The surface this antibody covers is a patchwork of loops and helical segments, where several arginines lie among glycines and a few hydrophobic side chains. It belongs to mitochondrial NADPH:adrenodoxin oxidoreductase from a Rhabditida nematode, identified by orthology to a C. elegans protein, and the sequence may be just one domain. All structures and binding effects described here are inferred by computation, and none is measured.

Target sequence: MFELNSERLSLYCNVCLGRDVTYDELCKDYDAVVLAYGARRQKRLQIPNIQSKNVFSGGDFVSWYNAVPNMKAPNLDSNRAVIIGVGNVALDCCRILLSANSDRIIKSDMPTDILEHLSKSRINHVTIIGRRGPL

Starting antibody Fv: VH: QVKLVESGGGVVQPGRSLRLSCEASGFTFSDYFMHWVRQAPGKGLEWVAVISDLGDTTYYADSVKGRFTISRDNSKNTVFMQMDSLRAEDTAVYYCHRENDEDRGDGDYWGQGTLVTVSS VL: DIQMTQSPSTLSASVGDRVTITCRASQSIRNELAWYQQKAGKAPKLLIYKASTLQSGVPSRFSGSGSETDFTLTISSLQPDDVATYYCQQEYSNHDTFGQGTKVEIK

The predicted pose of the binder on its target:
């Protein structure tokens, strides 16, 4: 098992959802669950109904902060998030969650309403779990 | 180089069974969902079944549900299809297919196909 | 199941012609549509995925467009190497249904 840990980020490679850890365990151990497993994989595995307040699609999160119309703002009033996946969507989600209150994001060209929502984020730790490394 | 090699096709009478195999190489087999797609002679493509990377989730076309079973052995890099209660309409070339990973765009791959003929 | 209807069934055109093939879904599939090319006696080959993204190694004369229910594959200048049957496939549901195919011939 490959690990990379810091104060705000933990990365666990060679960890497979359904083999090494269950969805129910992740929902119990983490306040927010981001599904960035791949659009087709997510759909086929029926993991889980995205209508839950503390579970959201990584793709929907990316679309939301890029101001795609009719996207629901995610619930960021939680402390510990887990991202399932290591692809580009997963890394984008991780970057935004870890820097939600940073000067870099505040000074970006994001719309004001998105910046206000991100500024209220309470996320203080992100764990990434994936079958492969982020390479 | 990704390679998929199907085997197990042949001529059988209606009501009999066959088991198809597809041996994979050149990629991390346990990371991919695998499919069977068939094509009757002179006809179009028909999706048949898919199996998840862990083998715990499967879906079947309505035309084969209850008669066909897709399975995999990740230690042998092999996907299988058990075909029971075969009918004349199951006559086709059966392709093993690795779907494209759309996040990476790493391409889809197909085997050469194996012919199943069901006739009396 | 989501039904995919292609038109035309057969298309004859001259080398250099612009060719369009259409695919209609029985319900919205957003952009989750792929186009395949199959030459006689060969396995299919992916041309386009996500409705409009060209697969690596596919000639730039191929392009895809559309969303929701109506999709188009375009060959900007038909070449002899493009004689094949073309299939659309929806990837939106868990039953990955194909269209019935469009055979492209040279006059």
């Amino acid at each position: 098992m490959f690990e990379l840990n810091s104060e705000r980020l933990s990365l666990y490679c060679n960890v497979c959802l359904g083999r090494d850890v269950t969805y129910d365990e992740l929902c119990k151990d983490y306040d927010a669950v981001v599904l960035a497993y791949g659009a087709r994989r997510q759909k086929r595995l029926q993991i889980p109904n995205i209508q839950s307040k503390n579970v959201f699609s990584g793709g929907d999160f990316v679309s939301w902060y890029n101001a795609v119309p009719n996207m629901k703002a995610p619930n960021l009033d939680s402390n510990r998030a887990v991202i399932i996946g290591v692809g580009n969507v997963a890394l984008d989600c991780c970057r935004i969650l870890l820097s939600a209150n940073s000067d870099r994001i505040i000074k970006s060209d994001m719309p004001t309403d998105i910046l206000e929502h991100l500024s209220k984020s309470r996320i203080n730790h992100v764990t990434i779990i994936g079958r492969r490394g982020p390479l | 180089q990704v390679k998929l090699v199907e085997s197990g096709g042949g001529v059988v009478q209606p009501g009999r069974s066959l088991r198809l195999s597809c041996e994979a190489s050149g990629f991390t087999f346990s990371d991919y969902f695998m499919h069977w797609v068939r094509q009757a002679p002179g006809k179009g493509l028909e999706w048949v079944a898919v199996i998840s990377d862990l083998g715990d989730t499967t879906y079947y076309a309505d035309s084969v549900k209850g008669r066909f079973t897709i399975s995999r052995d990740n230690s042998k890099n092999t996907v299988f299809m058990q075909m029971d209660s075969l009918r004349a309409e199951d006559t086709a070339v059966y392709y093993c297919h690795r779907e494209n990973d759309e996040d990476r765009g790493d391409g889809d791959y197909w085997g050469q196909g194996t012919l199943v003929t069901v006739s009396s | 199941d989501i039904q995919m209807t292609q038109s035309p069934s057969t298309l004859s055109a001259s080398v250099g012609d612009r060719v369009t093939i259409t695919c209609r879904a029985s319900q919205s599939i957003r952009n989750e549509l792929a186009w395949y090319q199959q030459k006689a006696g060969k396995a299919p080959k992916l041309l386009i995925y996500k409705a409009s993204t060209l697969q690596s190694g596919v000639p730039s004369r191929f392009s895809g467009s559309g969303s929701e229910t109506d999709f188009t594959l375009t060959i900007s200048s038909l070449q002899p190497d493009d004689v094949a049957t073309y299939y659309c496939q929806q990837e939106y549901s868990n039953h990955d249904t194909f269209g019935q195919g469009t055979k492209v011939e040279i006059k």

Numbering runs sequentially along each chain. Antibody residues are marked heavy or light, and unmarked residues are the target's.

In the starting model, heavy E99 and light D96 form salt bridges with R40 and R44, heavy D53 with R41 and R131, and heavy D31 and heavy D101 with R132. Each mutant is made from and compared with the reference, the best design so far.

The first mutant combines heavy F33->L in CDR-H1 with light D96->I in CDR-L3. The phenylalanine rests against R41, R44 and L45, and the aspartate pairs with R40 and R44. Computed binding goes down. The mutant cannot be placed reliably on the target, so its contacts are unknown. Removing a charge partner of the arginines is a plausible cause, though either substitution could contribute.

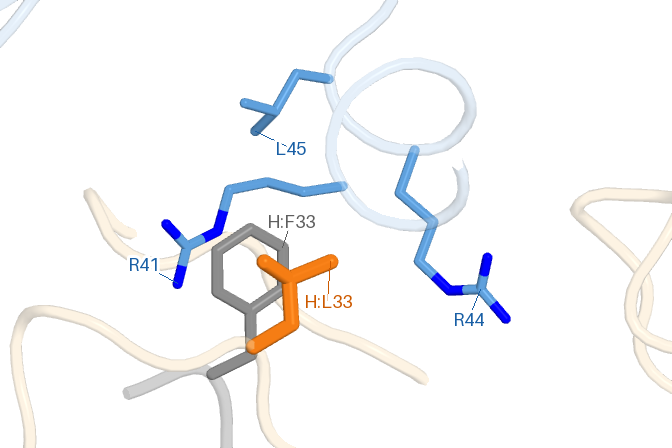
Heavy F33->L, with the old side chain gray, the new one orange, and target R41, R44 and L45 blue. Only one of the repeated predictions is pictured each time, with dashes for its possible hydrogen bonds; the discussion ignores those that don't recur across predictions.

In CDR-H3, heavy D103->E comes with heavy R104->F. The aspartate only grazes G38, while the arginine sits near the similarly charged R132. The pair is predicted to strengthen binding and becomes the reference. Heavy E103 lies against Y37, hydrogen-bonds to the backbone of V86 and G87, and pairs with R131, while heavy F104 covers V86 and R132. Heavy E102 gains a hydrogen bond to the A39 backbone, although light D96 loses its bridge to R40. Longer reach and relief of repulsion probably both matter, but their shares cannot be separated.

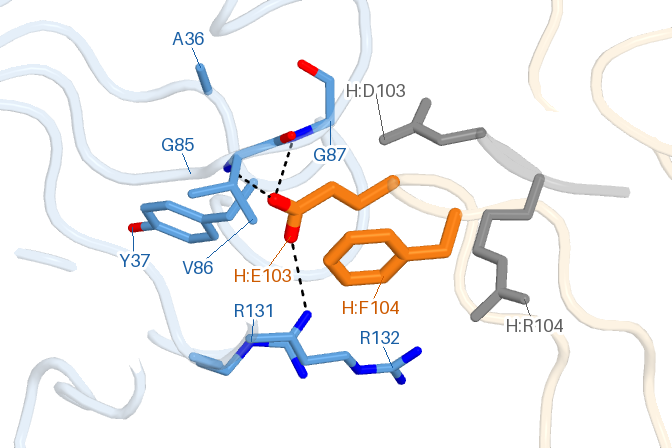
Heavy D103->E and heavy R104->F among Y37, V86, G87, R131 and R132.

Heavy D53->Y in CDR-H2 and heavy D101->Y in CDR-H3 replace aspartates that now form salt bridges, the former with R41 and the latter with R131 and R132. This mutant is expected to hurt binding greatly. No dependable model of the complex results. Bulky neutral rings may crowd the arginines while leaving their charge uncompensated.

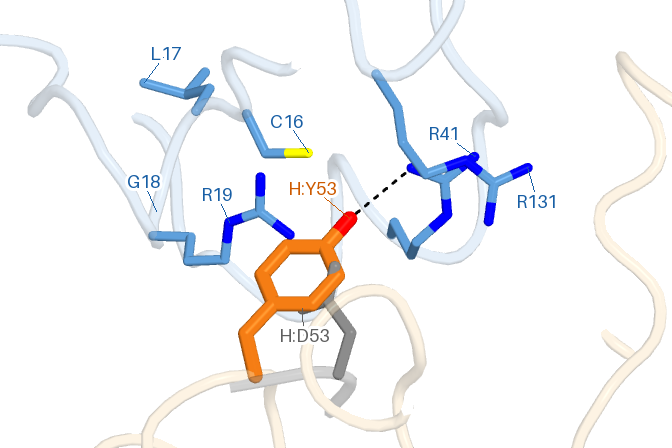
Heavy D53->Y near G18, R19, R41 and R131.

Light E91->G removes a CDR-L3 side chain that lies along R40 and forms a salt bridge with it. Computed binding stays about the same, and the reference is kept. Glycine hardly reaches R40, while light E32 picks up contact with A39. The bridge seems dispensable, perhaps because heavy E99 also serves R40.

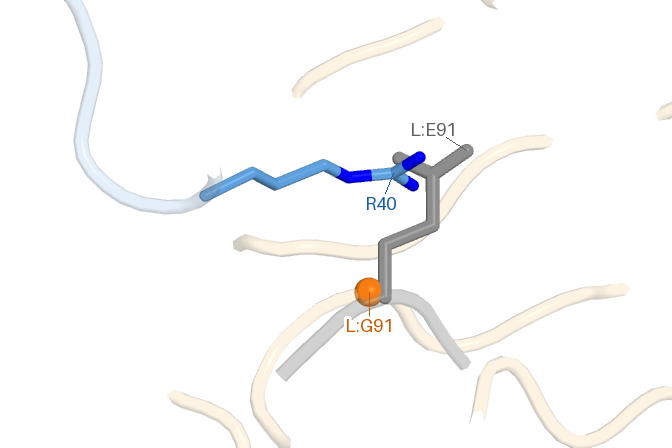
Light E91->G beside R40.

Next, heavy F33->N is paired with heavy E102->Y. The phenylalanine contacts R41, R44 and L45; the glutamate, in CDR-H3, nestles against G38 and R40 and hydrogen-bonds to the backbone of A39 and R40. The mutant is far inferior by the score, and its placement is uncertain. Tyrosine probably cannot reproduce a carboxylate's hold on the backbone, but the asparagine may share the blame.

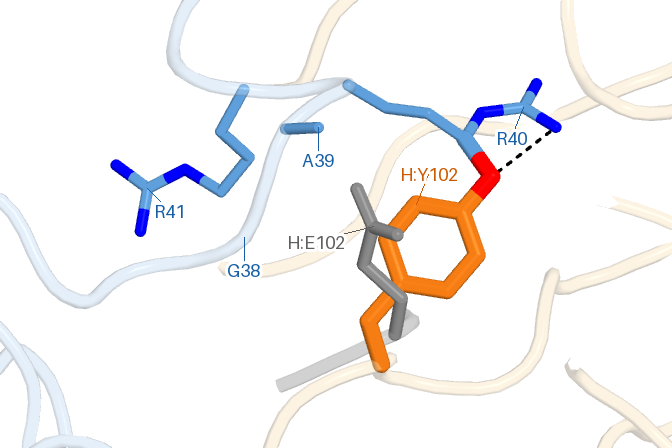
Heavy E102->Y alongside G38, A39, R40 and R41.

Heavy E102->Y is also tried with heavy E103->D. The first glutamate holds the backbone of A39 and R40; the second holds that of V86 and G87 and meets Y37 and R131. Together these substitutions are predicted to destabilize the complex severely. The new contacts cannot be read with confidence, but disturbing neighboring backbone anchors could explain the loss.

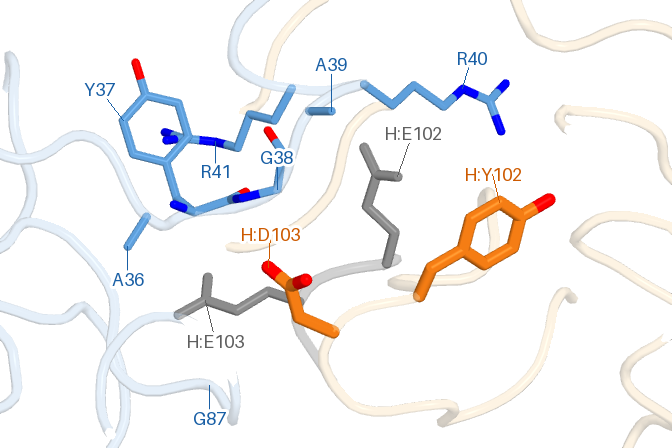
Heavy E102->Y and heavy E103->D with Y37, G38, A39, R40 and G87.

Heavy D106->P changes a CDR-H3 residue that forms a salt bridge with R132. It is predicted to weaken binding, and no trustworthy bound arrangement emerges. Proline both removes the charge and restricts the backbone, so the cost could be electrostatic, conformational or both.

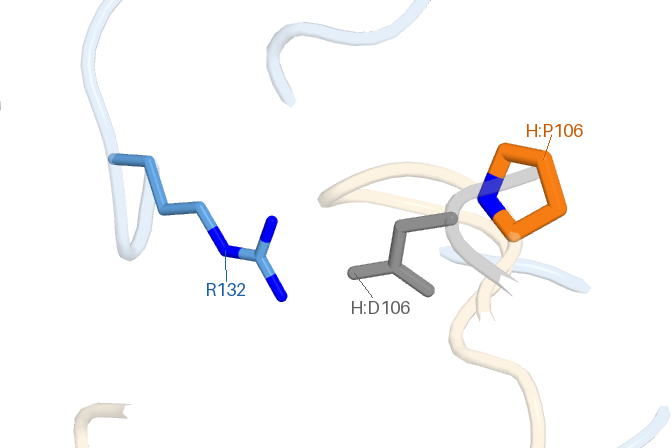
Heavy D106->P near R132, with the mutant laid onto the reference's pose.

Another mutant joins heavy F33->N to heavy E103->D, altering the ring against R41, R44 and L45 and the glutamate that reaches Y37, V86, G87 and R131. Computed binding goes down sharply, leaving the geometry unresolved. Aspartate keeps the charge but is one methylene shorter, which suggests that reach matters, although neither substitution is tested alone.

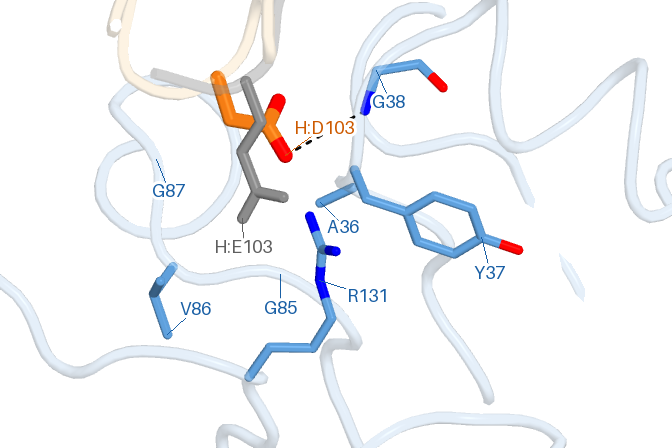
Heavy E103->D amid Y37, V86, G87 and R131.

Heavy F33->D, on its own, puts an acid where the ring meets R41, R44 and L45. Predicted binding is essentially unchanged, so the reference keeps phenylalanine. The aspartate forms salt bridges with R41 and R44 but gives up L45, and light D96 regains its bridge to R40. Charge pairing apparently makes up for the lost packing, so an aromatic ring is not required here.

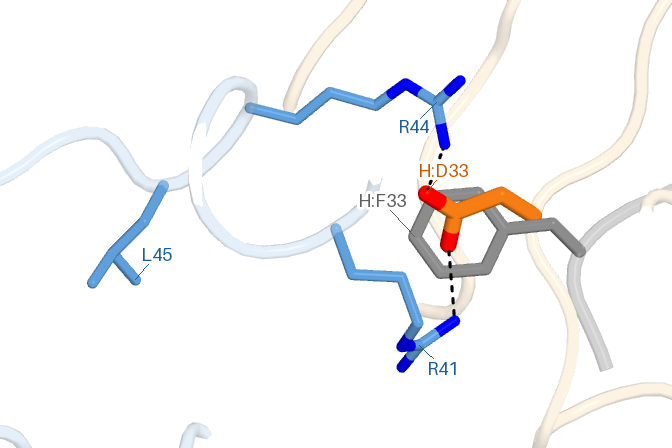
Heavy F33->D facing R41, R44 and L45.

Heavy F104->W enlarges the ring resting on V86 and R132, while light Y92->S trims a CDR-L3 side chain touching K43. The combination is expected to hurt binding badly. With no credible model of its contacts, a poor fit of tryptophan cannot be distinguished from lost packing at K43.

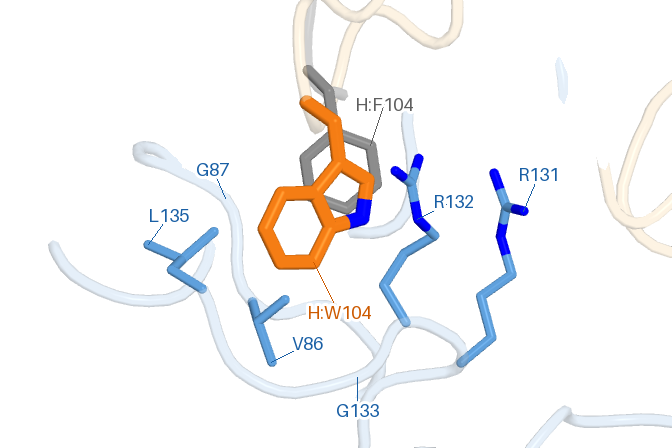
Heavy F104->W next to V86, R131, R132 and L135.

Heavy F33->D returns alongside heavy T57->N in CDR-H2. The phenylalanine lies against R41, R44 and L45, and the threonine only brushes R44 and L45. This mutant is superior by the score, and both substitutions enter the reference. Heavy D33 again bridges R41 and R44, and heavy N57 hydrogen-bonds to the R44 backbone, though heavy E103 loses its bridge to R131. Because the aspartate alone is neutral, the gain likely comes from the asparagine, by itself or in cooperation with it.

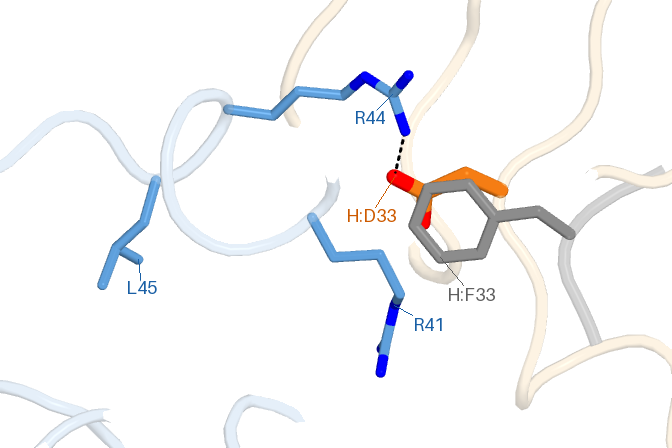
Heavy F33->D shown with R41, R44 and L45.

Heavy E102->K reverses the charge of the residue hydrogen-bonded to the backbone of A39 and R40. The substitution is predicted to weaken binding drastically, and the antibody has no well-defined placement. Here the effect belongs to a single position. Lysine's side chain cannot accept hydrogen bonds from backbone amides and is probably repelled by nearby arginines. A need for the carboxylate would also fit both mutants with tyrosine here.

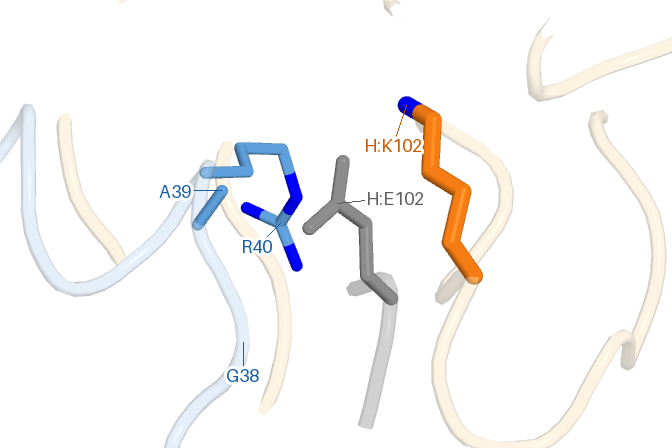
Heavy E102->K beside G38, A39 and R40.

Heavy D33->Y and heavy E103->L replace, respectively, the acid paired with R41 and R44 and the acid that lies against Y37 and G85 while holding the V86 and G87 backbone. Computed binding goes far down, with no reliable structure to inspect. Both charges are gone and leucine's side chain cannot form hydrogen bonds, so added hydrophobic surface seems a poor exchange.

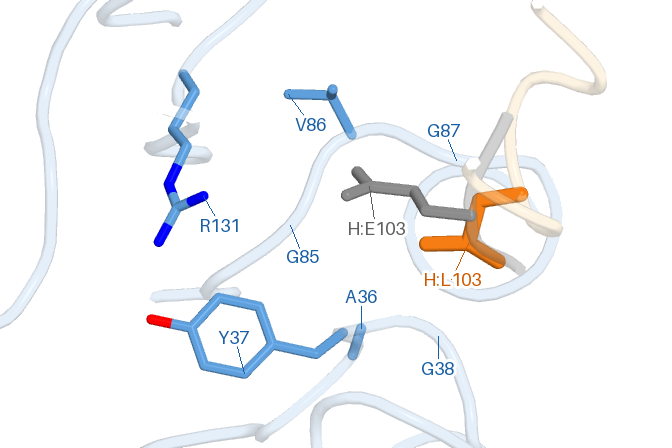
Heavy E103->L among Y37, G85, V86, G87 and R131.

Heavy E103->D and heavy F104->R restore the starting residues where glutamate holds the V86 and G87 backbone and phenylalanine covers V86 and R132. The reversal is predicted to destabilize the complex greatly. The aspartate only skims Y37, G38 and L135, and the arginine touches L135 and R132, bringing like charges together again. Heavy D33 also loses its bridge to R41, heavy D101 its bridge to R131, and heavy E102 its hydrogen bond to R40. This pair of positions thus appears to help seat the wider interface.

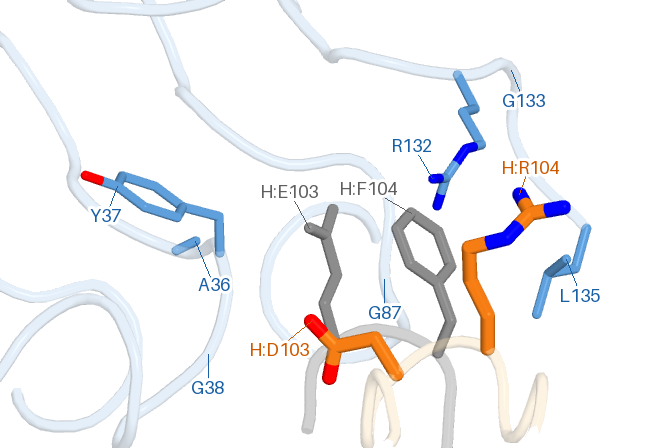
Heavy E103->D and heavy F104->R with Y37, G38, R132 and L135.

Heavy D53->N turns an acid paired with R41 into an amide of similar size. The mutant is about level with the reference by the score and is not carried forward. Asparagine makes only glancing contact with C16 and R41. The lost bridge may matter little because heavy D33 now also pairs with R41.

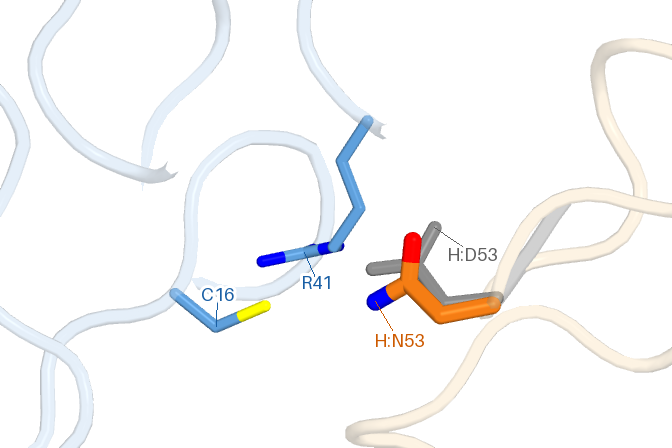
Heavy D53->N near C16 and R41.

Heavy D106->E lengthens an acid that forms a salt bridge with R132. Computed binding goes up, and the mutant becomes the reference. Glutamate keeps that bridge, while heavy E103 recovers its bridge to R131 and heavy D33 gains packing against R41. The local contact does not explain the gain, but the extra length may let CDR-H3 settle more comfortably.

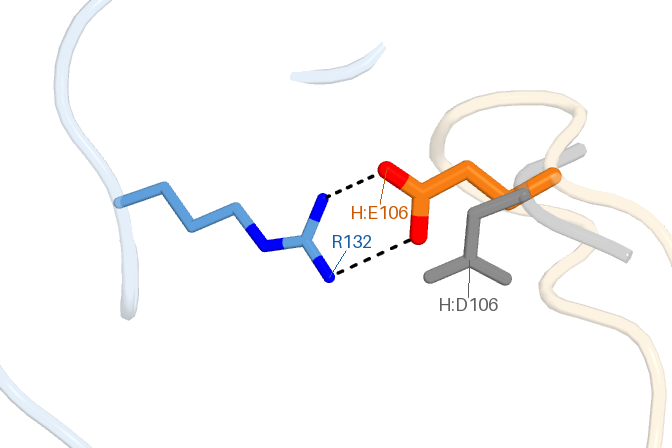
Heavy D106->E beside R132.

This design is the best overall and is predicted to bind far more strongly than the start. It carries heavy F33->D, heavy T57->N, heavy D103->E, heavy R104->F and heavy D106->E, with the light chain unchanged, and its interface is modelled with confidence.

Final antibody Fv: VH: QVKLVESGGGVVQPGRSLRLSCEASGFTFSDYDMHWVRQAPGKGLEWVAVISDLGDNTYYADSVKGRFTISRDNSKNTVFMQMDSLRAEDTAVYYCHRENDEEFGEGDYWGQGTLVTVSS VL: DIQMTQSPSTLSASVGDRVTITCRASQSIRNELAWYQQKAGKAPKLLIYKASTLQSGVPSRFSGSGSETDFTLTISSLQPDDVATYYCQQEYSNHDTFGQGTKVEIK

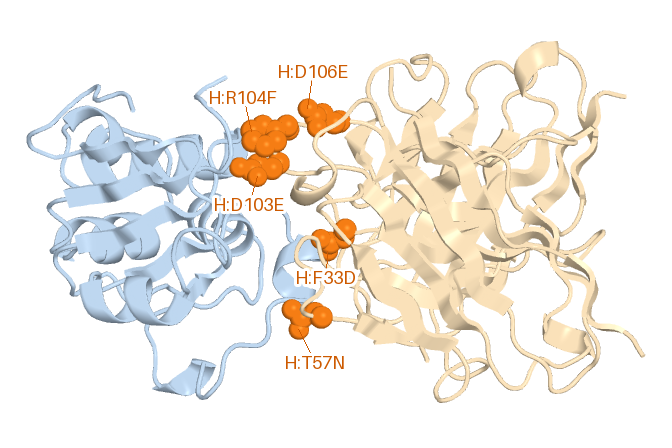
The whole final complex, with the target pale blue, the antibody pale orange, and side chains that differ from the start as orange spheres.

Against this target, the predictions favor acidic side chains that reach exposed backbone as well as arginines, chiefly from CDR-H3. They prefer glutamate at heavy 102 for the A39 and R40 backbone, at heavy 103 for the V86 backbone and R131, and at heavy 106 for R132. Phenylalanine suits heavy 104, against V86 and R132, although heavy 103 and heavy 104 are only ever changed in combinations. Heavy 33 accepts phenylalanine or aspartate, and the favored pairing is aspartate with asparagine at heavy 57 to hold the R44 backbone. Heavy E99, heavy D101 and light D96 supply further modelled salt bridges whose individual worth is untested, whereas those of light E91 and heavy D53 each appear dispensable.

The predictions disfavor lysine at heavy 102 and proline at heavy 106, along with combinations that shorten or neutralize heavy E103, put arginine or tryptophan at heavy 104, or trade interface acids for bulky, uncharged side chains.